Side-chain requirements of a nanobody against phosphoribosylpyrophosphate synthetase

The target is a phosphoribosylpyrophosphate synthetase from Sphingobacteriia, possibly a single domain of it, and the binder is a 119-residue nanobody.

Target sequence: MSTNPHNYKNLLEAVDGLRNRGFTFDFQYQDSCLHCDKISEKFAADDLMITEYYRFEGMSDPEDSSVIYALESKDGHKGIIIDAYGAYSDEHISAFLSNVKVKD

Starting nanobody: EVQLVESGGGLVKPGGSLRLSCAASGFTLSFWPMAWFRQAPGKEREFVSKISIGGSTYYADSVKGRFTISRDNAKNSLYLQMNSLRAEDTAVYYCARNLPTKKDDYWIWGQGTLVTVSS

Computed backbone of the complex, before any changes:
């Protein structure tokens, strides 16, 4: 079973595609939680599920290689978080997301 | 409604310092590569500094050791600390967001802020 059923060509397409499918919140890591300023809410790893993720290579700079995660909370909020991919990834984001269930 | 708004430009004497700010709205700044460019009158726009999605920084040779790029995710803002300013640093400074695509690197631009380094 695939966690990335869509064939997005690049990061911009993935952001636009996920937005159009209701993933409209931007999550940011802070203080061991994901935060969304739009709703002033904190989410622990147990509150979230990764429903899709997509990786993209940097075009001009390998440090701009990225991964986008589509997340859904227990209370139904859908959003995204974007991180660098590979050696340049944020260690705190990676550790947090390793504790988040992946759909299916 | 993606917007980038630069501020902090002005007149400064050689050897002085300025801090430029760039407020982003309509998008989360930390999700994208961000950069500063500058354009002196009659010249092409030139690269100054870049911060990658992962936070790594890059500088044009002409500004290395004098300029520092940074970002503040809580304020959704990008900064350029400019020290030891020289007359050749006089330019309009632009904040920019990179749209990394397979074919082209292209940038969304702010309106610019003028820095004048003069006695």
């Amino acid at each position: 079973m695939s966690t990335n059923p869509h064939n997005y060509k690049n990061l911009l397409e993935a952001v636009d595609g996920l937005r159009n499918r209701g993933f409209t919140f931007d999550f940011q890591y802070q203080d061991s939680c994901l935060h969304c300023d739009k709703i002033s809410e904190k989410f622990a790893a147990d509150d979230l599920m990764i429903t899709e993720y997509y990786r993209f290579e940097g075009m001009s700079d390998p440090e701009d290689s990225s991964v986008i995660y589509a997340l859904e909370s227990k209370d139904g909020h859908k959003g995204i978080i974007i991180d660098a991919y590979g050696a340049y990834s944020d260690e705190h984001i990676s550790a947090f997301l390793s504790n988040v269930k992946v759909k299916d | 409604e993606v917007q980038l708004v630069e501020s902090g430009g002005g007149l400064v004497k050689p050897g002085g310092s300025l801090r430029l700010s760039c407020a982003a709205s309509g998008f989360t700044l930390s999700f994208w590569p961000m950069a500063w460019f500058r354009q002196a009158p009659g010249k092409e726009r030139e690269f100054v500094s870049k911060i990658s999605i992962g936070g790594s920084t890059y500088y044009a040779d002409s500004v290395k050791g004098r300029f520092t790029i940074s970002r503040d995710n809580a304020k959704n803002s990008l900064y350029l600390q400019m020290n030891s300013l020289r007359a050749e640093d006089t330019a309009v400074y632009y904040c920019a967001r990179n749209l990394p695509t397979k074919k082209d690197d292209y940038w969304i631009w702010g309106q610019g802020t003028l820095v004048t380094v003069s006695s």

Both chains are numbered sequentially, without an antibody scheme. The site on the target combines hydrophobic residues (Leu11, Leu12, Val15 and Ile80 to Ile82) with Asp26 and an acidic stretch (Asp61, Glu63 and Asp64). Initially, the binder's CDR1 covers the hydrophobic residues and Asp26, CDR2 faces the acidic stretch, and CDR3 reaches target Ser60. All structures and binding outcomes described here are computed predictions rather than measurements. Each mutant is built on, and compared with, the current lead, the best design up to that point.

1. The T101G mutation is predicted to leave the nanobody far better able to bind the target. Binder Thr101, in CDR3, only grazes target Asn10 and Met59, and glycine keeps just the light contact with Asn10, while binder Tyr58 gains packing against target Glu63. Removing the branched side chain may let the loop settle more comfortably against the target. This mutant becomes the current lead.

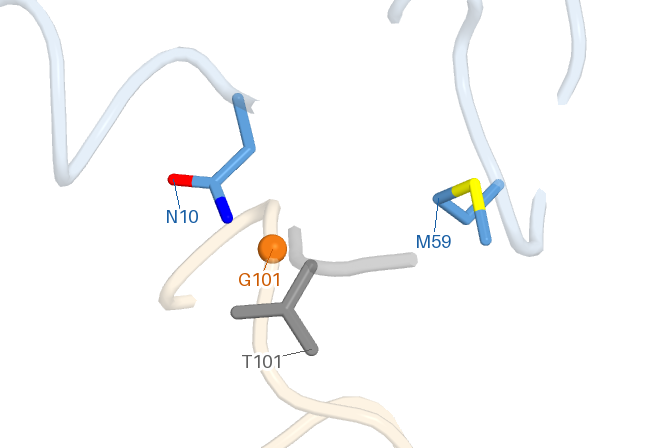
T101G is shown with target Asn10 and Met59, with the old side chain in gray, the new residue in orange and the target in blue. Only one of the repeated predictions is pictured each time, with dashes for its possible hydrogen bonds; some don't hold up in repeat predictions, and the text doesn't count them.

2. Modelled binding of G54M+K102Y is far weaker than that of the current lead. In CDR2, Met54 packs against target Ala84, Tyr88, Ser89 and Asp90, where glycine only brushed the first two. Binder Tyr102 lies against target Asn10, and CDR3 gains backbone hydrogen bonds. However, binder Thr28 and Phe31 lose their packing with target Gln28 and Ile81, respectively, so the added contacts may come at the cost of unseating CDR1.

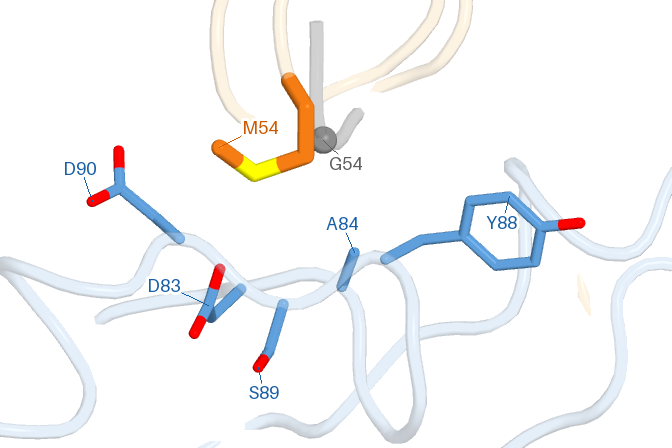
G54M is shown with target Asp83, Ala84, Tyr88, Ser89 and Asp90.

3. For K103S+D105G, predicted affinity falls. Neither lysine nor serine at binder position 103 makes a lasting contact, but replacing Asp105 removes a hydrogen bond to target Ser60. That loss, or a looser CDR3, may outweigh the new packing of binder Leu99 against target Leu12.

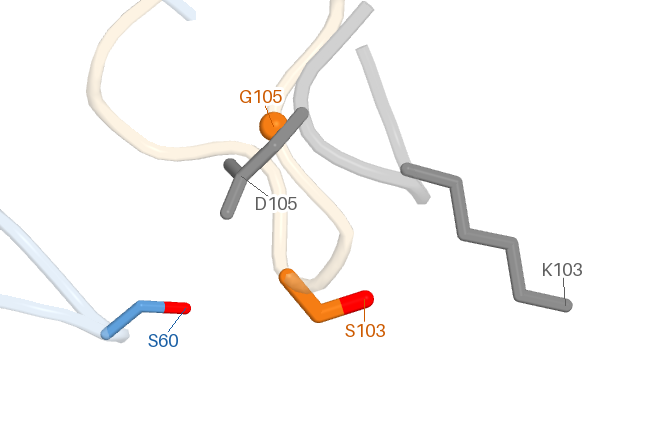
K103S+D105G is shown with target Ser60.

4. The K102E+W107N pair is expected to enhance affinity. Binder position 102 gives up a marginal contact with target Leu12, Asn107 acquires one that tryptophan lacked, and Leu99 now packs against that leucine. Binder Tyr58 loses its packing with target Glu63, and binder Asp105 its bond to target Ser60. These mixed changes do not readily explain the gain. Both mutations are carried into the current lead.

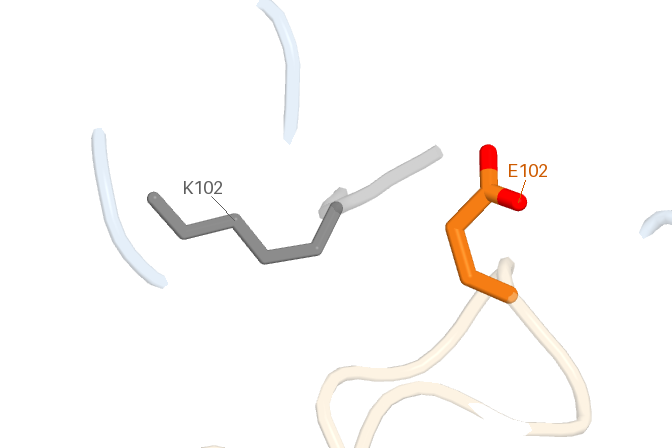
K102E is shown with the earlier binder overlaid on the new pose and no target residue near enough to draw.

5. If Y58D is introduced, the prediction is essentially no change in binding. Binder Tyr58, in CDR2, hydrogen-bonds to target Asp61, whereas aspartate finds no stable partner. Binder Ser30 meanwhile gains a hydrogen bond to target Gln28. The tyrosine's bond thus seems either dispensable or compensated, and the current lead is retained.

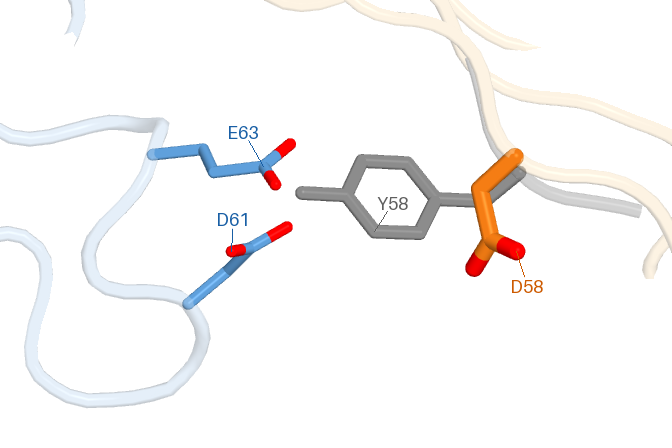
Y58D is shown with target Asp61 and Glu63.

6. The N98W+G101I mutant is predicted to engage the target far less strongly than the current lead does. Binder Trp98 loses the asparagine's faint contact with target Asp64. Binder Ile101 rests on target Asn10, whereas glycine skirted target Glu57, Gly58 and Met59. A branched side chain at 101 may again hinder the loop, although the tryptophan could also contribute.

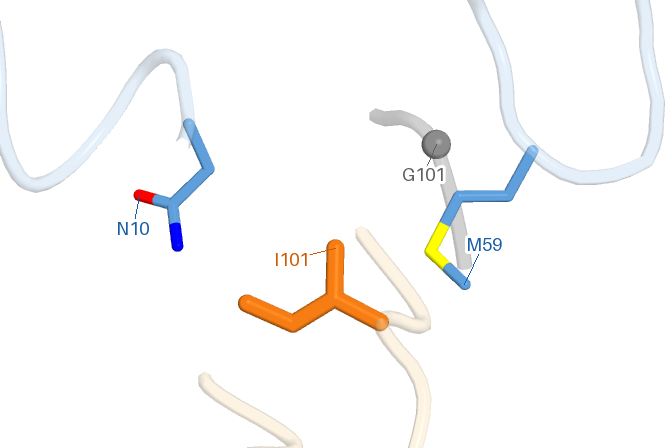
G101I is shown with target Asn10 and Met59, with the earlier binder overlaid on the new pose.

7. The S30D+G54I pair is expected to leave the nanobody far less able to bind. In the current lead, Ser30 lightly touches target Gln28, and Gly54 lies near target Ala84 and Tyr88. The mutant cannot be placed reliably, so crowding by isoleucine and repulsion between aspartate and an acidic target remain conjectures.

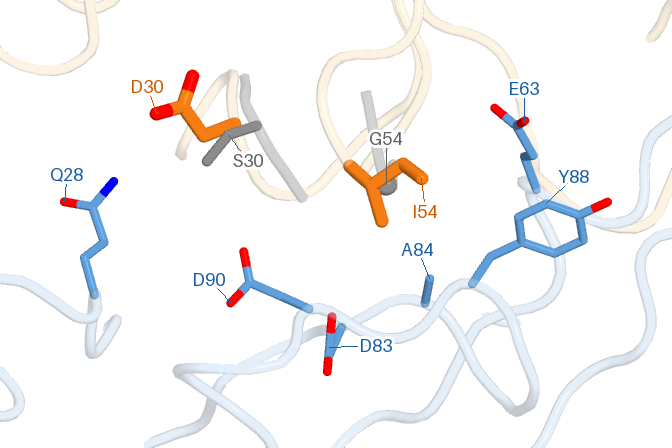
S30D+G54I is shown with target residues including Gln28, Ala84 and Tyr88.

8. Computed binding of T28K+G54Y is far weaker than that of the current lead. Binder Thr28 normally hydrogen-bonds to target Asp26 and packs against Asp26 and Gln28. A long lysine may fail to reproduce that close fit, and tyrosine may be too large for binder position 54, but no dependable pose is available to support either idea.

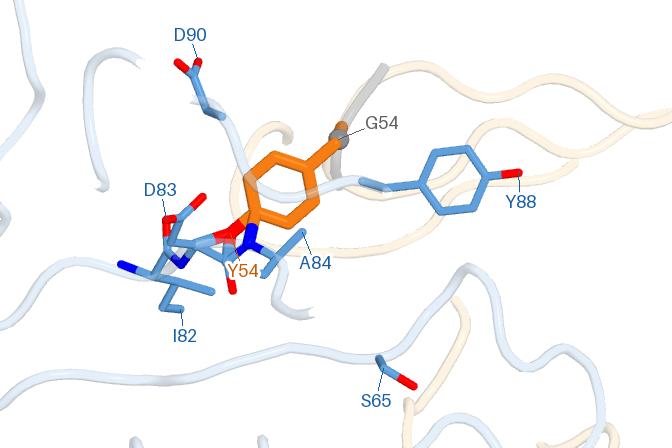
G54Y is shown with target residues including Asp83, Ala84 and Tyr88.

9. For F31I+P100Y, predicted affinity falls sharply. The current lead sets Phe31 against target Asp26 and Ile80 to Ile82, and Pro100 against target Leu11 and Asp64. The mutant's placement is uncertain. It gives up both an aromatic ring in CDR1 and a backbone constraint in CDR3, and either loss could matter.

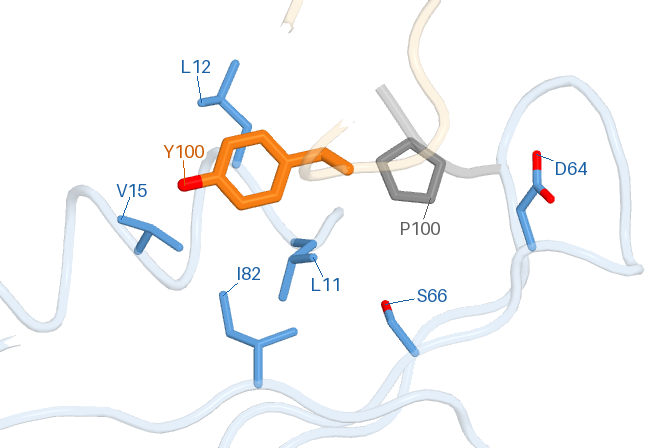
P100Y is shown with target residues including Leu11, Leu12 and Asp64.

10. The S52M+G54P pair reduces modelled affinity. Both CDR2 positions move from glancing contact to packing, Met52 against target Glu63 and Asp64, and Pro54 against target Ala84 and Tyr88. Binder Lys50, however, loses its salt bridge to target Asp64. Nonpolar bulk beside carboxylates is probably a poor exchange for a charge pair.

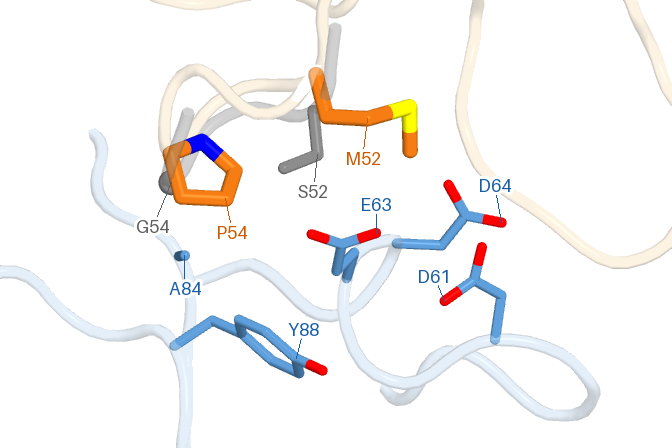
S52M+G54P is shown with target Asp61, Glu63, Asp64, Ala84 and Tyr88.

11. If W32Y+L99Y is introduced, binding is predicted to be impaired. Binder Trp32 packs against target Leu11, Leu12 and Val15, which the smaller tyrosine scarcely reaches. Binder Tyr99 keeps the leucine's contact with target Leu12 but not with Asn10. Poorer coverage of the hydrophobic helix plausibly outweighs a new hydrogen bond from binder Ser30 to target Gln28.

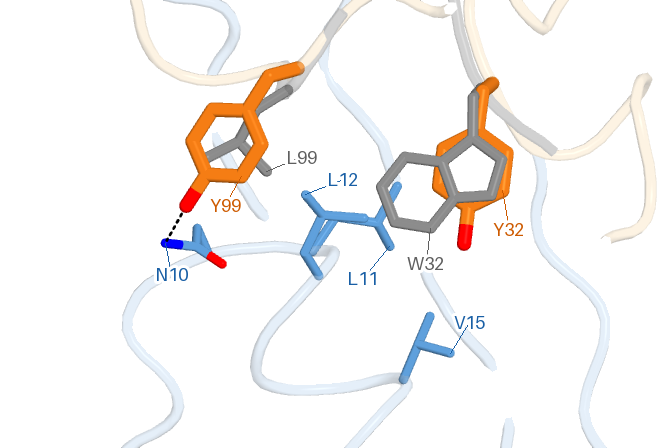
W32Y+L99Y is shown with target Asn10, Leu11, Leu12 and Val15.

12. The F31Y+G54R mutant is computed to engage the target less strongly than the current lead does. Binder Tyr31 preserves the phenylalanine's packing and adds hydrogen bonds to the target backbone at Phe27 and Ile80. Binder Arg54 lies against target Tyr88 and bonds to the backbone of Ser89. These contacts do not explain the decline, which might reflect the cost of burying polar groups or of losing glycine.

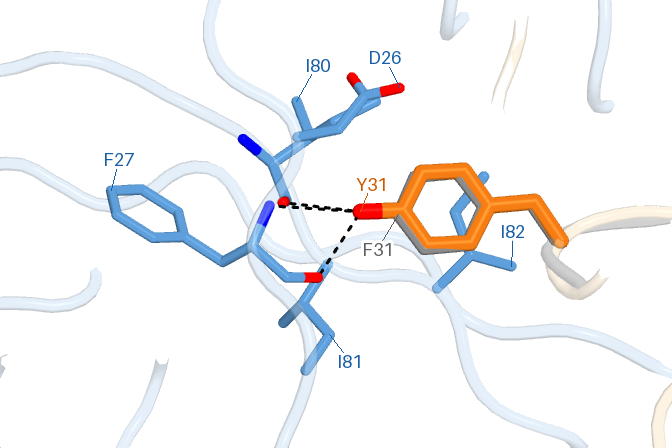
F31Y is shown with target Asp26, Phe27 and Ile80 to Ile82.

13. The F31T mutation is predicted to leave the nanobody far less able to bind. No reliable pose emerges, but this single change isolates binder Phe31. A small, polar threonine presumably cannot cover the surface that the ring occupies across target Asp26 and Ile80 to Ile82.

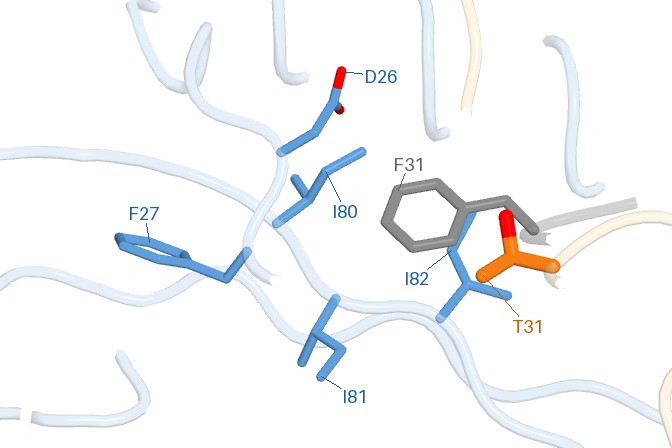
F31T is shown with target Asp26, Phe27 and Ile80 to Ile82.

14. Modelled binding of I53Y+Y58R is weaker than that of the current lead. Binder Ile53 packs against target Asp83 and Ala84, and tyrosine extends this to Leu11, Asp64, Ser66 and Ile82. Binder Arg58 replaces a hydrogen bond to target Asp61 with salt bridges to Asp61 and Glu63. The richer contacts leave the result unexplained, although a ring at 53 could crowd the site.

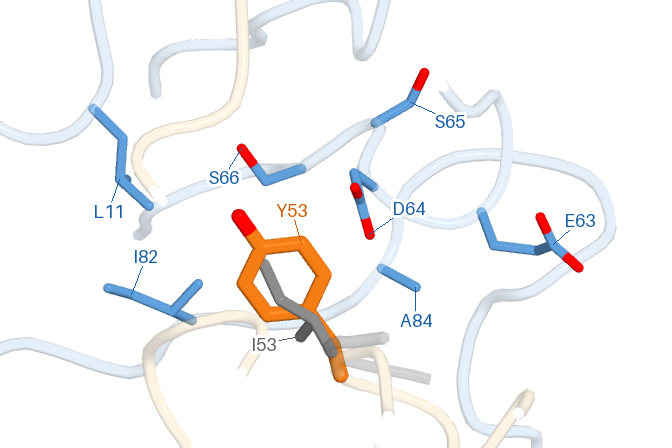
I53Y is shown with target residues including Leu11, Asp64, Ser66, Ile82 and Ala84.

15. For T28Y+F31M, expected affinity falls steeply. Both mutations replace CDR1 residues that contact target Asp26, removing the threonine hydroxyl that bonds to it and the ring that also covers the target's isoleucines. Disruption of this patch is a likely cause, but the pose is too uncertain to define new contacts.

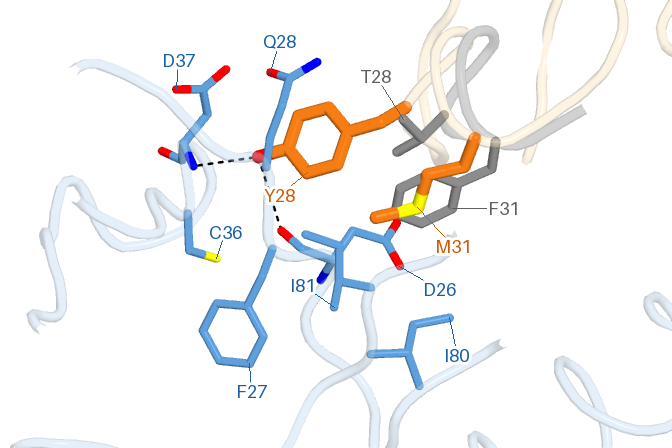
T28Y+F31M is shown with target residues including Asp26, Gln28, Ile80 and Ile81.

16. The W32Y+N98H pair reduces predicted affinity. Binder Tyr32 packs against target Leu11 and Leu12 but loses the tryptophan's hold on Val15. Binder His98 turns a faint contact with target Asp64 into a hydrogen bond, and binder Tyr58 gains packing with target Glu63. Both mutants carrying W32Y cover the helix less fully, which suggests a preference for tryptophan, although neither tests it alone.

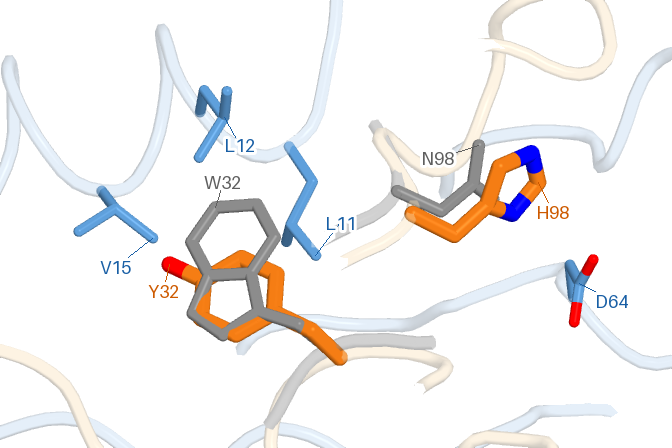
W32Y+N98H is shown with target Leu11, Leu12, Val15 and Asp64.

17. If F31V+Y58R is introduced, the prediction is severely impaired binding. Without a trustworthy pose, it is unclear whether binder Arg58 reaches target Asp61 as tyrosine did. Valine resembles threonine in size and shape, so by analogy with F31T, lost packing at binder position 31 is the likelier cause.

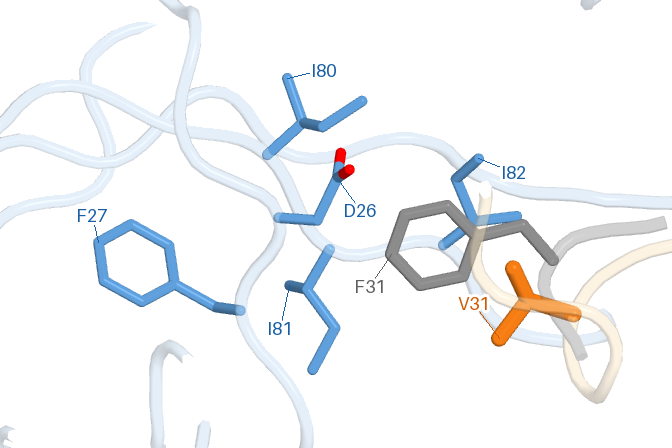
F31V is shown with target Asp26, Phe27 and Ile80 to Ile82.

18. The Y58K+K103G mutant is predicted to engage the target more strongly than the current lead does. Binder Lys58 forms a salt bridge with target Asp61 in place of a hydrogen bond. The backbone of binder Gly103 bonds to target Ser60, where lysine had no stable contact. Binder Gly101 gains backbone hydrogen bonds to target Met59 and Ser60, and binder Ser30 bonds to target Gln28. Charge pairing and a closer CDR3 may both contribute, and this mutant becomes the current lead.

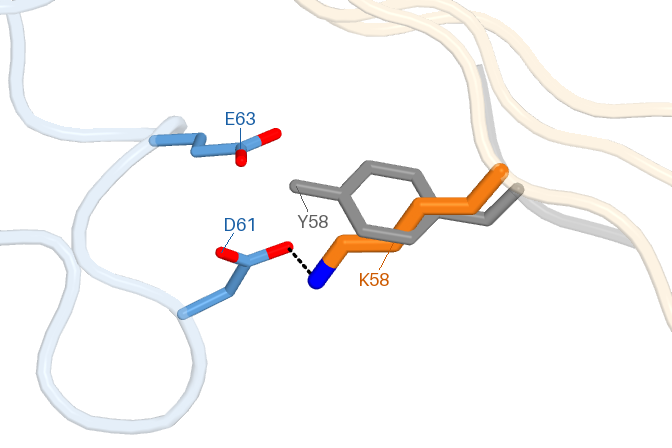
Y58K is shown with target Asp61 and Glu63.

19. The F31M mutation is expected to leave the nanobody far less able to bind. Binder Met31 still packs against target Asp26, Ile80 and Ile82, but no longer against Ile81. Nearby, binder Thr28 loses its packing with target Asp26 and Gln28, and binder Ser30 its hydrogen bond. New contacts in CDR2 and CDR3 do not compensate, suggesting that the rigid ring helps to seat the surrounding CDR1.

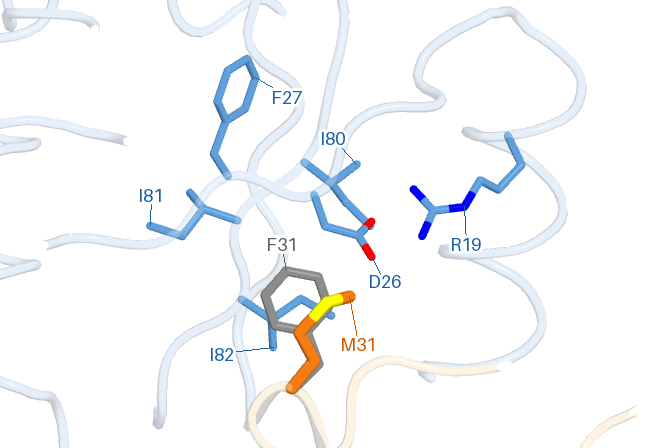
F31M is shown with target Arg19, Asp26, Phe27 and Ile80 to Ile82.

The best design overall is mutant 18, which carries Y58K+T101G+K102E+K103G+W107N relative to the start. It is predicted to bind far better than the starting nanobody, and its interface is modelled with confidence.

Final nanobody: EVQLVESGGGLVKPGGSLRLSCAASGFTLSFWPMAWFRQAPGKEREFVSKISIGGSTKYADSVKGRFTISRDNAKNSLYLQMNSLRAEDTAVYYCARNLPGEGDDYNIWGQGTLVTVSS

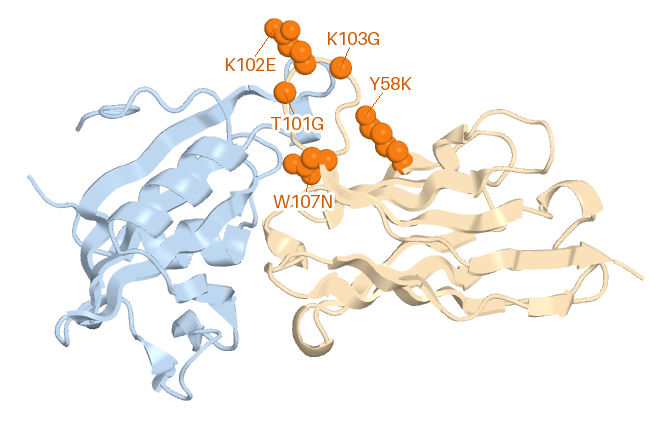
The whole final complex is shown with the target in pale blue, the binder in pale orange and the side chains that differ from the start as orange spheres.

The predictions favor a binder that covers the target's hydrophobic surface with two CDR1 aromatics: Phe31 on the Ile80 to Ile82 strand, and Trp32 on the Leu11, Leu12 and Val15 helix. The evidence is firmest for Phe31, where both single replacements are very costly. Beside it, the small hydroxyl side chains of binder Thr28 and Ser30 suit target Asp26 and Gln28. In CDR2, the favored design presents Lys50 and Lys58 to the acidic stretch and keeps the compact Ser52, Ile53 and Gly54, although the tolerance of aspartate at 58 shows that charge there is not decisive alone. In CDR3, the predictions favor glycine at 101, and more tentatively at 103, allowing the backbone to pair with target Met59 and Ser60 while binder Leu99 and Pro100 supply packing.

The changes to avoid are nonaromatic residues at binder position 31, a branched side chain at 101 and, on the evidence of paired mutations only, a smaller ring at 32 or added bulk at 52 to 54. On this target, extra contacts from larger side chains are predicted to be worth less than preserving the aromatic fit, the salt bridges and the close approach of the backbone.